# Nanobody replacements against a response regulatory domain

The target is a response regulatory domain-containing protein from Pseudomonadota: MTRILYVDDEADIREVAQMSLELDPAFEVRTCASGAEGIAEASAWRPDLILLDVMMPGMDGPTTFTRLQEQSETAAIPVVFITARTQAQDVASFHALGARGVIAKPFDPMTLTAQVRDLLNG

The starting binder is a 121-residue nanobody (VHH): EVQLLESGGGLVQPGGSLRLSCAASGFTFSSVVDYWVRQAPGKGPEWVSTILARSGKKWYADSVKGRFTISRDNSKNTLYLQMNSLRAEDTAVYYCAKLLKRRGHPPGLYRGQGTLVTVSS

Numbering is sequential along each chain and follows no antibody scheme. The site combines a helical stretch of the target, bearing acidic D12 and E15 and hydrophobic I13, V16, M19 and L23, with a loop from P106 to M110. The binder's CDR2 covers the D12 end, CDR3 gathers around M19, and CDR1 spans helix and loop. Framework W47 also rests on the loop.

All structures and changes in binding described here are predicted, not measured. Each variant makes one replacement in the reference, the best binder so far.

## R54->S

R54 in CDR2 forms a salt bridge with target E15. Versus the reference, R54->S is predicted to bind about equally well, and it is not kept. Serine only grazes target D12, while binder W47 gains contact with target D108. The salt bridge appears dispensable here.

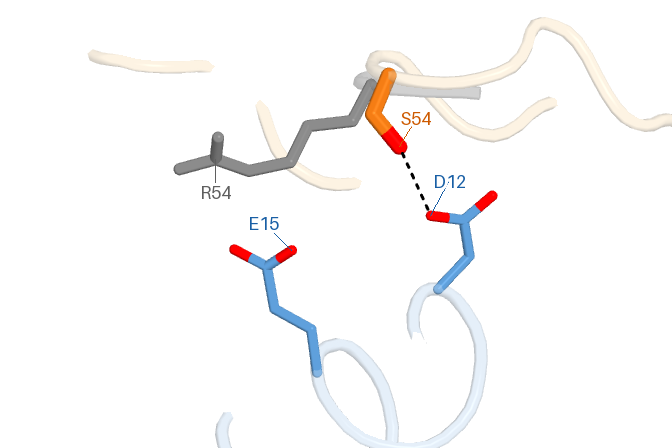
R54->S beside target D12 and E15, with the old side chain gray, the new one orange and target residues blue. Each close-up shows one of several predicted models, with close polar atoms joined by dashes; the text follows the consensus of the predictions, so the two can differ.

## L99->Y

L99 in CDR3 lies against target M19 and L23. Swapped into the reference, tyrosine impairs modelled binding, so leucine stays. No reliable pose emerges, though a large ring with a hydroxyl may fit this hydrophobic patch poorly.

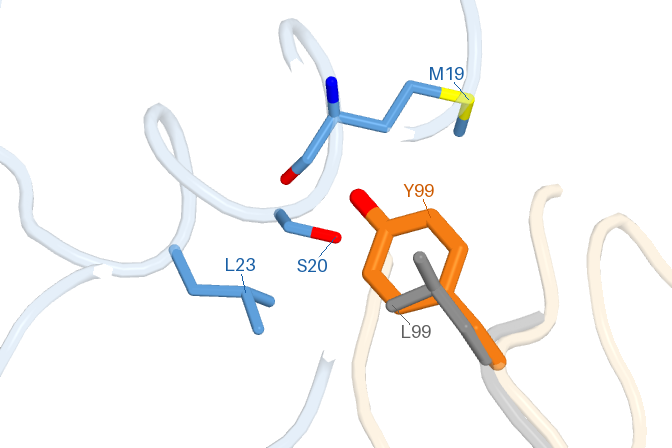
L99->Y laid onto the earlier design's pose, with target M19, S20 and L23.

## L99->W

Tryptophan now replaces the same leucine over target M19 and L23. The computed interface is likely worse than the reference's, and the variant is dropped. Its placement is also uncertain, but the two aromatic results suggest limited room.

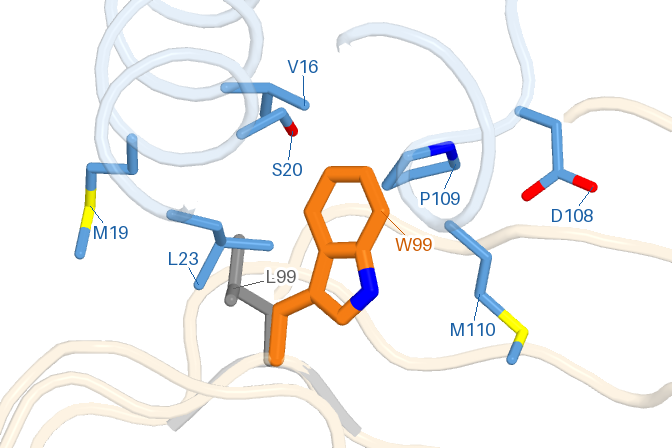
L99->W laid onto the earlier design's pose, among target residues including V16, M19, L23 and P109.

## K101->L

K101 in CDR3 leans on target M19. Should the binder carry leucine here, its affinity is expected to fall, so lysine remains. There is no dependable pose to explain this, although a positive charge may suit the acidic helix.

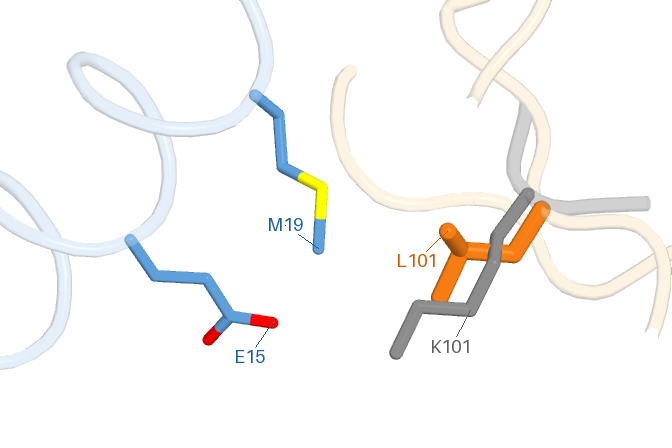
K101->L near target E15 and M19.

## L109->I

Binder L109, in CDR3, contacts target M110. Given isoleucine instead, the binder is predicted to bind much as before, and leucine is retained. Isoleucine keeps M110 and reaches target L23, as does binder P107. The added contacts bring no evident benefit, and either aliphatic shape seems adequate.

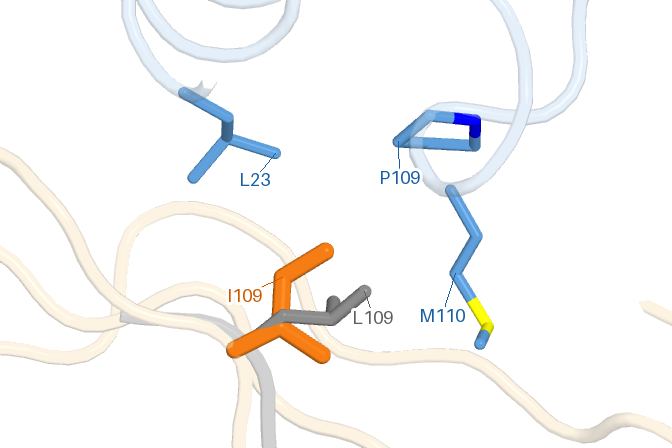
L109->I with target L23, P109 and M110.

## R54->Y

Tyrosine replaces the CDR2 arginine that pairs with target E15. In silico, this should lower affinity, so the reference stands. The variant cannot be placed with confidence. Since serine removes the same charge without apparent cost, the ring's bulk or rigidity is the likelier problem.

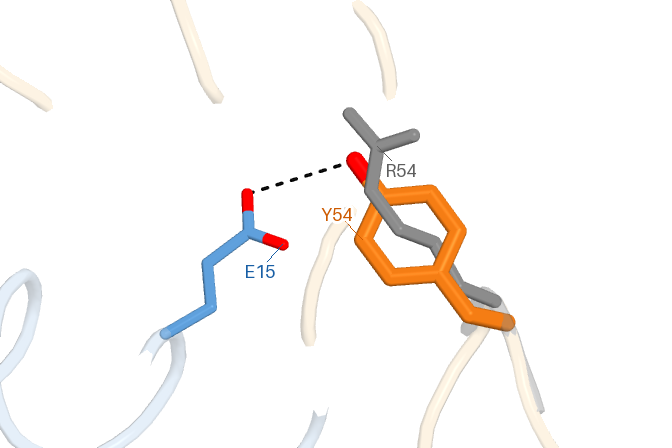
R54->Y beside target E15.

## S31->G

S31 in CDR1 has no consistent contact with the target. Versus the reference, S31->G binds better in the prediction and becomes the new reference.

Glycine only brushes target M19, but contacts shift elsewhere. Binder V33 picks up M19 as V32 and K101 release it, and binder V37 and W47 reach target M110 and D108, respectively. Glycine's backbone freedom may let the binder settle differently.

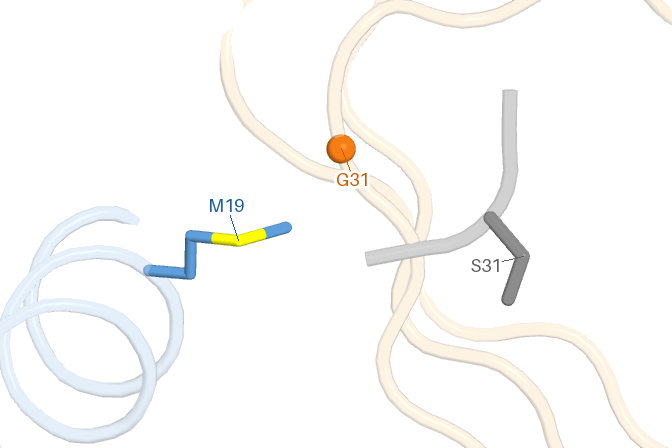
S31->G near target M19, with the old binder laid onto the new pose.

## L52->R

L52 in CDR2 rests against target D12. Swapped into the reference, arginine leaves predicted binding essentially unchanged and is not adopted. It contacts target D12, E15 and V16, forming salt bridges with both acids. The cost of desolvating those charges and ordering a long side chain may cancel the gain.

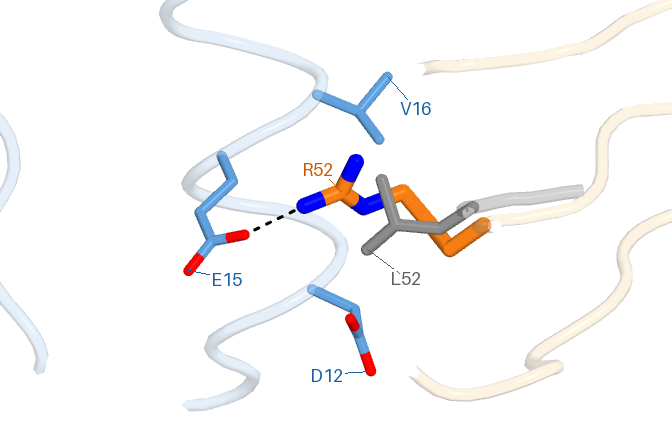
L52->R with target D12, E15 and V16.

## L99->H

Histidine replaces the CDR3 leucine that covers target M19 and L23. The modelled interface is likely poorer than the reference's, so leucine stays.

Histidine touches target M19 and S20 but loses L23. Binder V33 also loses M19, and binder K101 loses a salt bridge to target E22. New contacts from binder V32 and R54 apparently do not compensate. A polar ring is probably a poor substitute for aliphatic packing here.

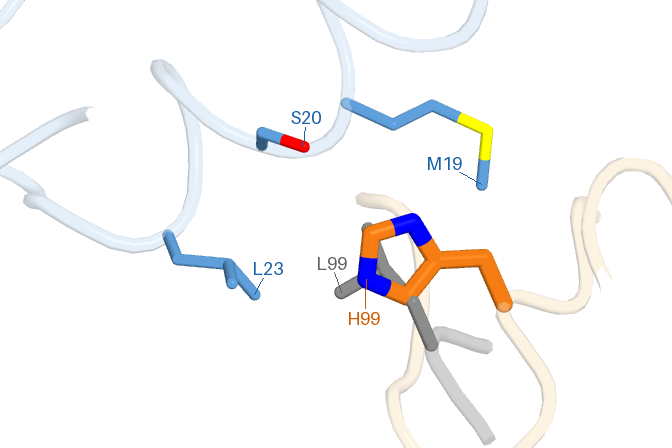
L99->H against target M19, S20 and L23.

## L99->V

Valine shortens the same side chain over target M19 and L23. With this replacement, affinity is expected to fall, and the reference is unchanged. Valine holds M19 but no longer reaches L23, although binder L52 gains target V16. The lost reach plausibly accounts for the decline in this background.

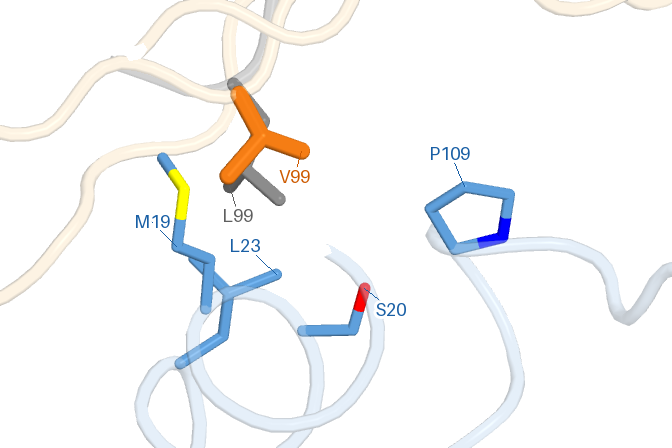
L99->V with target M19, S20, L23 and P109.

## P107->I

Binder P107, in CDR3, sits against target M19 and E22. If given isoleucine here, the binder is predicted to bind far worse, so proline is kept. No trustworthy pose is available. Proline restricts the backbone and may hold CDR3 in a shape that isoleucine cannot maintain.

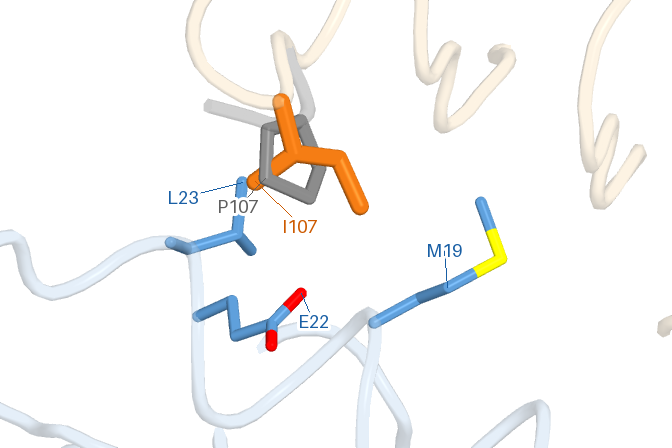
P107->I near target M19, E22 and L23.

## P106->R

The binder's own P106, in CDR3, makes only glancing contact with target E22. In silico, P106->R should raise affinity greatly, and this variant becomes the reference.

Arginine hydrogen-bonds to the backbone of target E22, D24 and F27 and lies against P25. Its guanidinium group probably engages carbonyls exposed where the helix ends, which proline cannot do. This seems to outweigh the loss of the salt bridge between binder K57 and target E10.

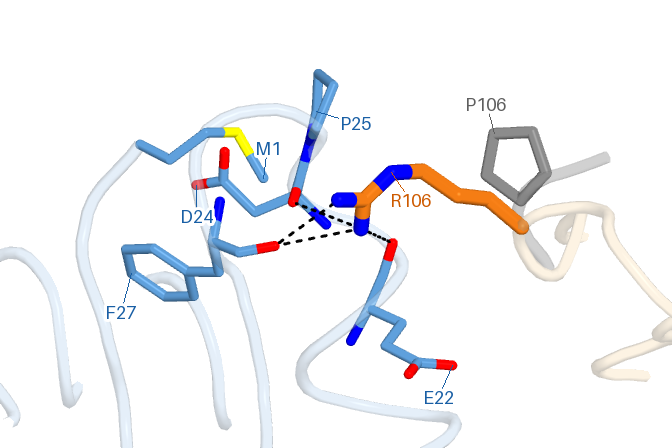
Binder P106->R with target M1, E22, D24, P25 and F27.

## S55->E

S55 in CDR2 hydrogen-bonds to target D12. Versus the reference, S55->E is computed to bind far worse and is discarded.

Glutamate makes a backbone hydrogen bond with D12 but brings its own negative charge close, so repulsion is the likely cause. Binder K57 and W59 both lose D12, although they pick up target E10 and F107, respectively. Binder L52 also loses target E15.

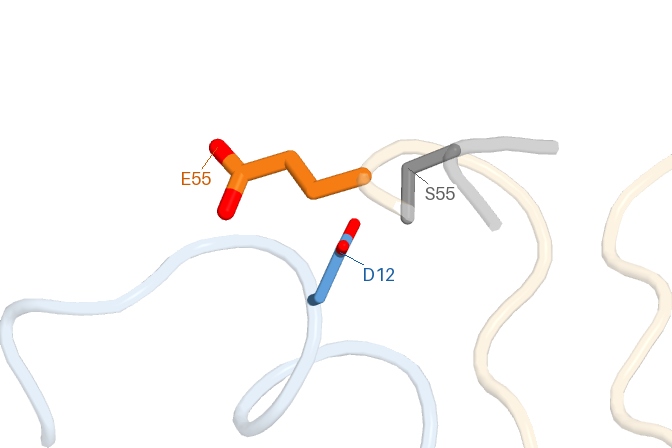
S55->E beside target D12.

## Y35->L

Y35 in CDR1 presses against target P109 and M110. Swapped into the reference, leucine strongly boosts predicted binding and is carried forward. It touches the same two residues, so the contacts alone do not explain the gain. A smaller side chain without a hydroxyl may fit this nonpolar surface more comfortably.

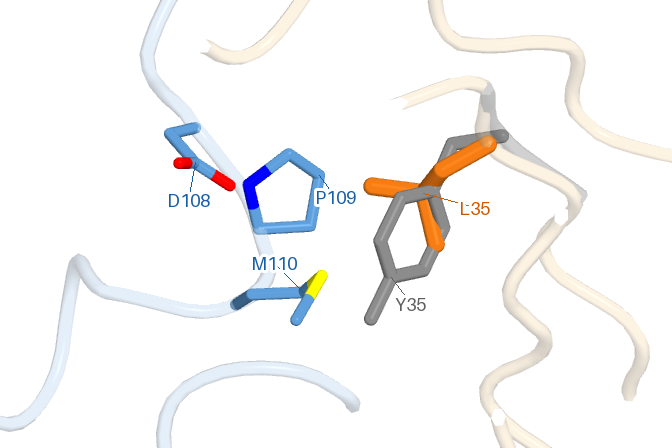
Y35->L with target D108, P109 and M110.

## L99->V alongside L35 and R106

Valine again replaces binder L99, which now touches target M19, S20 and L23. The computed interface is likely on a par with the reference's, and leucine is retained.

This time valine reaches both M19 and L23, and binder L109 also meets L23. Keeping that target residue covered may be why a replacement that was costly earlier is tolerated here.

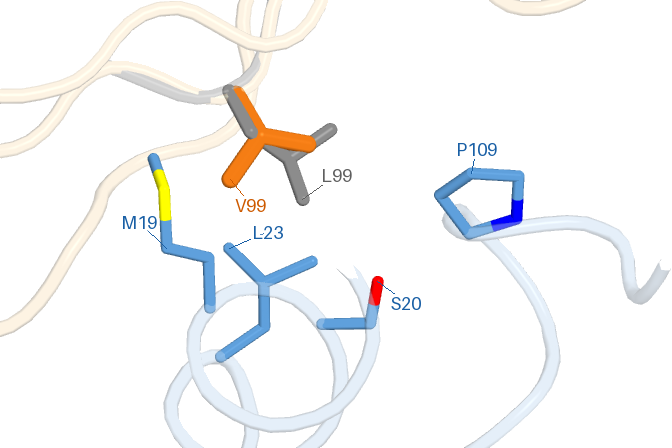
L99->V beside target M19, S20, L23 and P109.

## The resulting design and the target's preferences

The best design combines S31->G, Y35->L and P106->R. It has a confidently modelled interface and is predicted to bind far better than the start.

Its sequence is: EVQLLESGGGLVQPGGSLRLSCAASGFTFSGVVDLWVRQAPGKGPEWVSTILARSGKKWYADSVKGRFTISRDNSKNTLYLQMNSLRAEDTAVYYCAKLLKRRGHRPGLYRGQGTLVTVSS

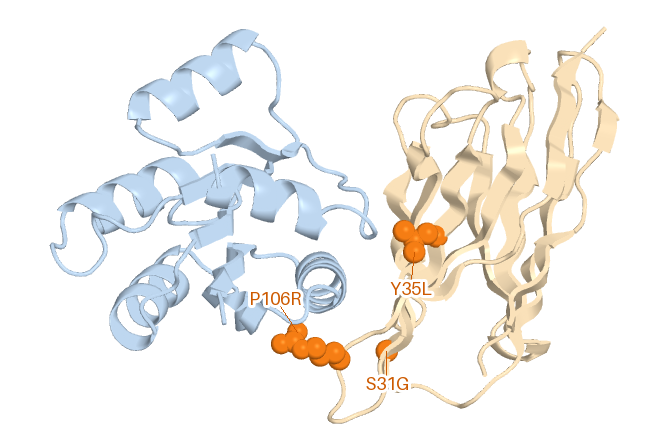
The final complex, with the target pale blue, the binder pale orange and side chains that differ from the start as orange spheres.

The predictions favor a hydrophobic center built from moderately sized side chains. Binder V33, L99 and P107 surround target M19, while binder L35 and L109 meet target M110. Leucine is clearly preferred to tyrosine at binder position 35, and leucine or isoleucine serves at 109. Leucine is the safest choice at 99, where valine depends on the background. Binder W47 and W59 add packing around target P106, though neither is varied here.

Around that center, the predictions favor arginine at binder position 106 to reach the backbone at the helix end, lysine at 101 near target E22, and a small neutral hydrogen-bond donor at 55 facing target D12. Glycine at binder position 31 and proline at 107 are preferred, probably for loop shape. Salt bridges from 52 or 54 bring little apparent advantage.

The replacements they disfavor are rings at binder position 99, tyrosine at 54, leucine at 101 and, most strongly, isoleucine in place of P107 or a negative charge beside target D12.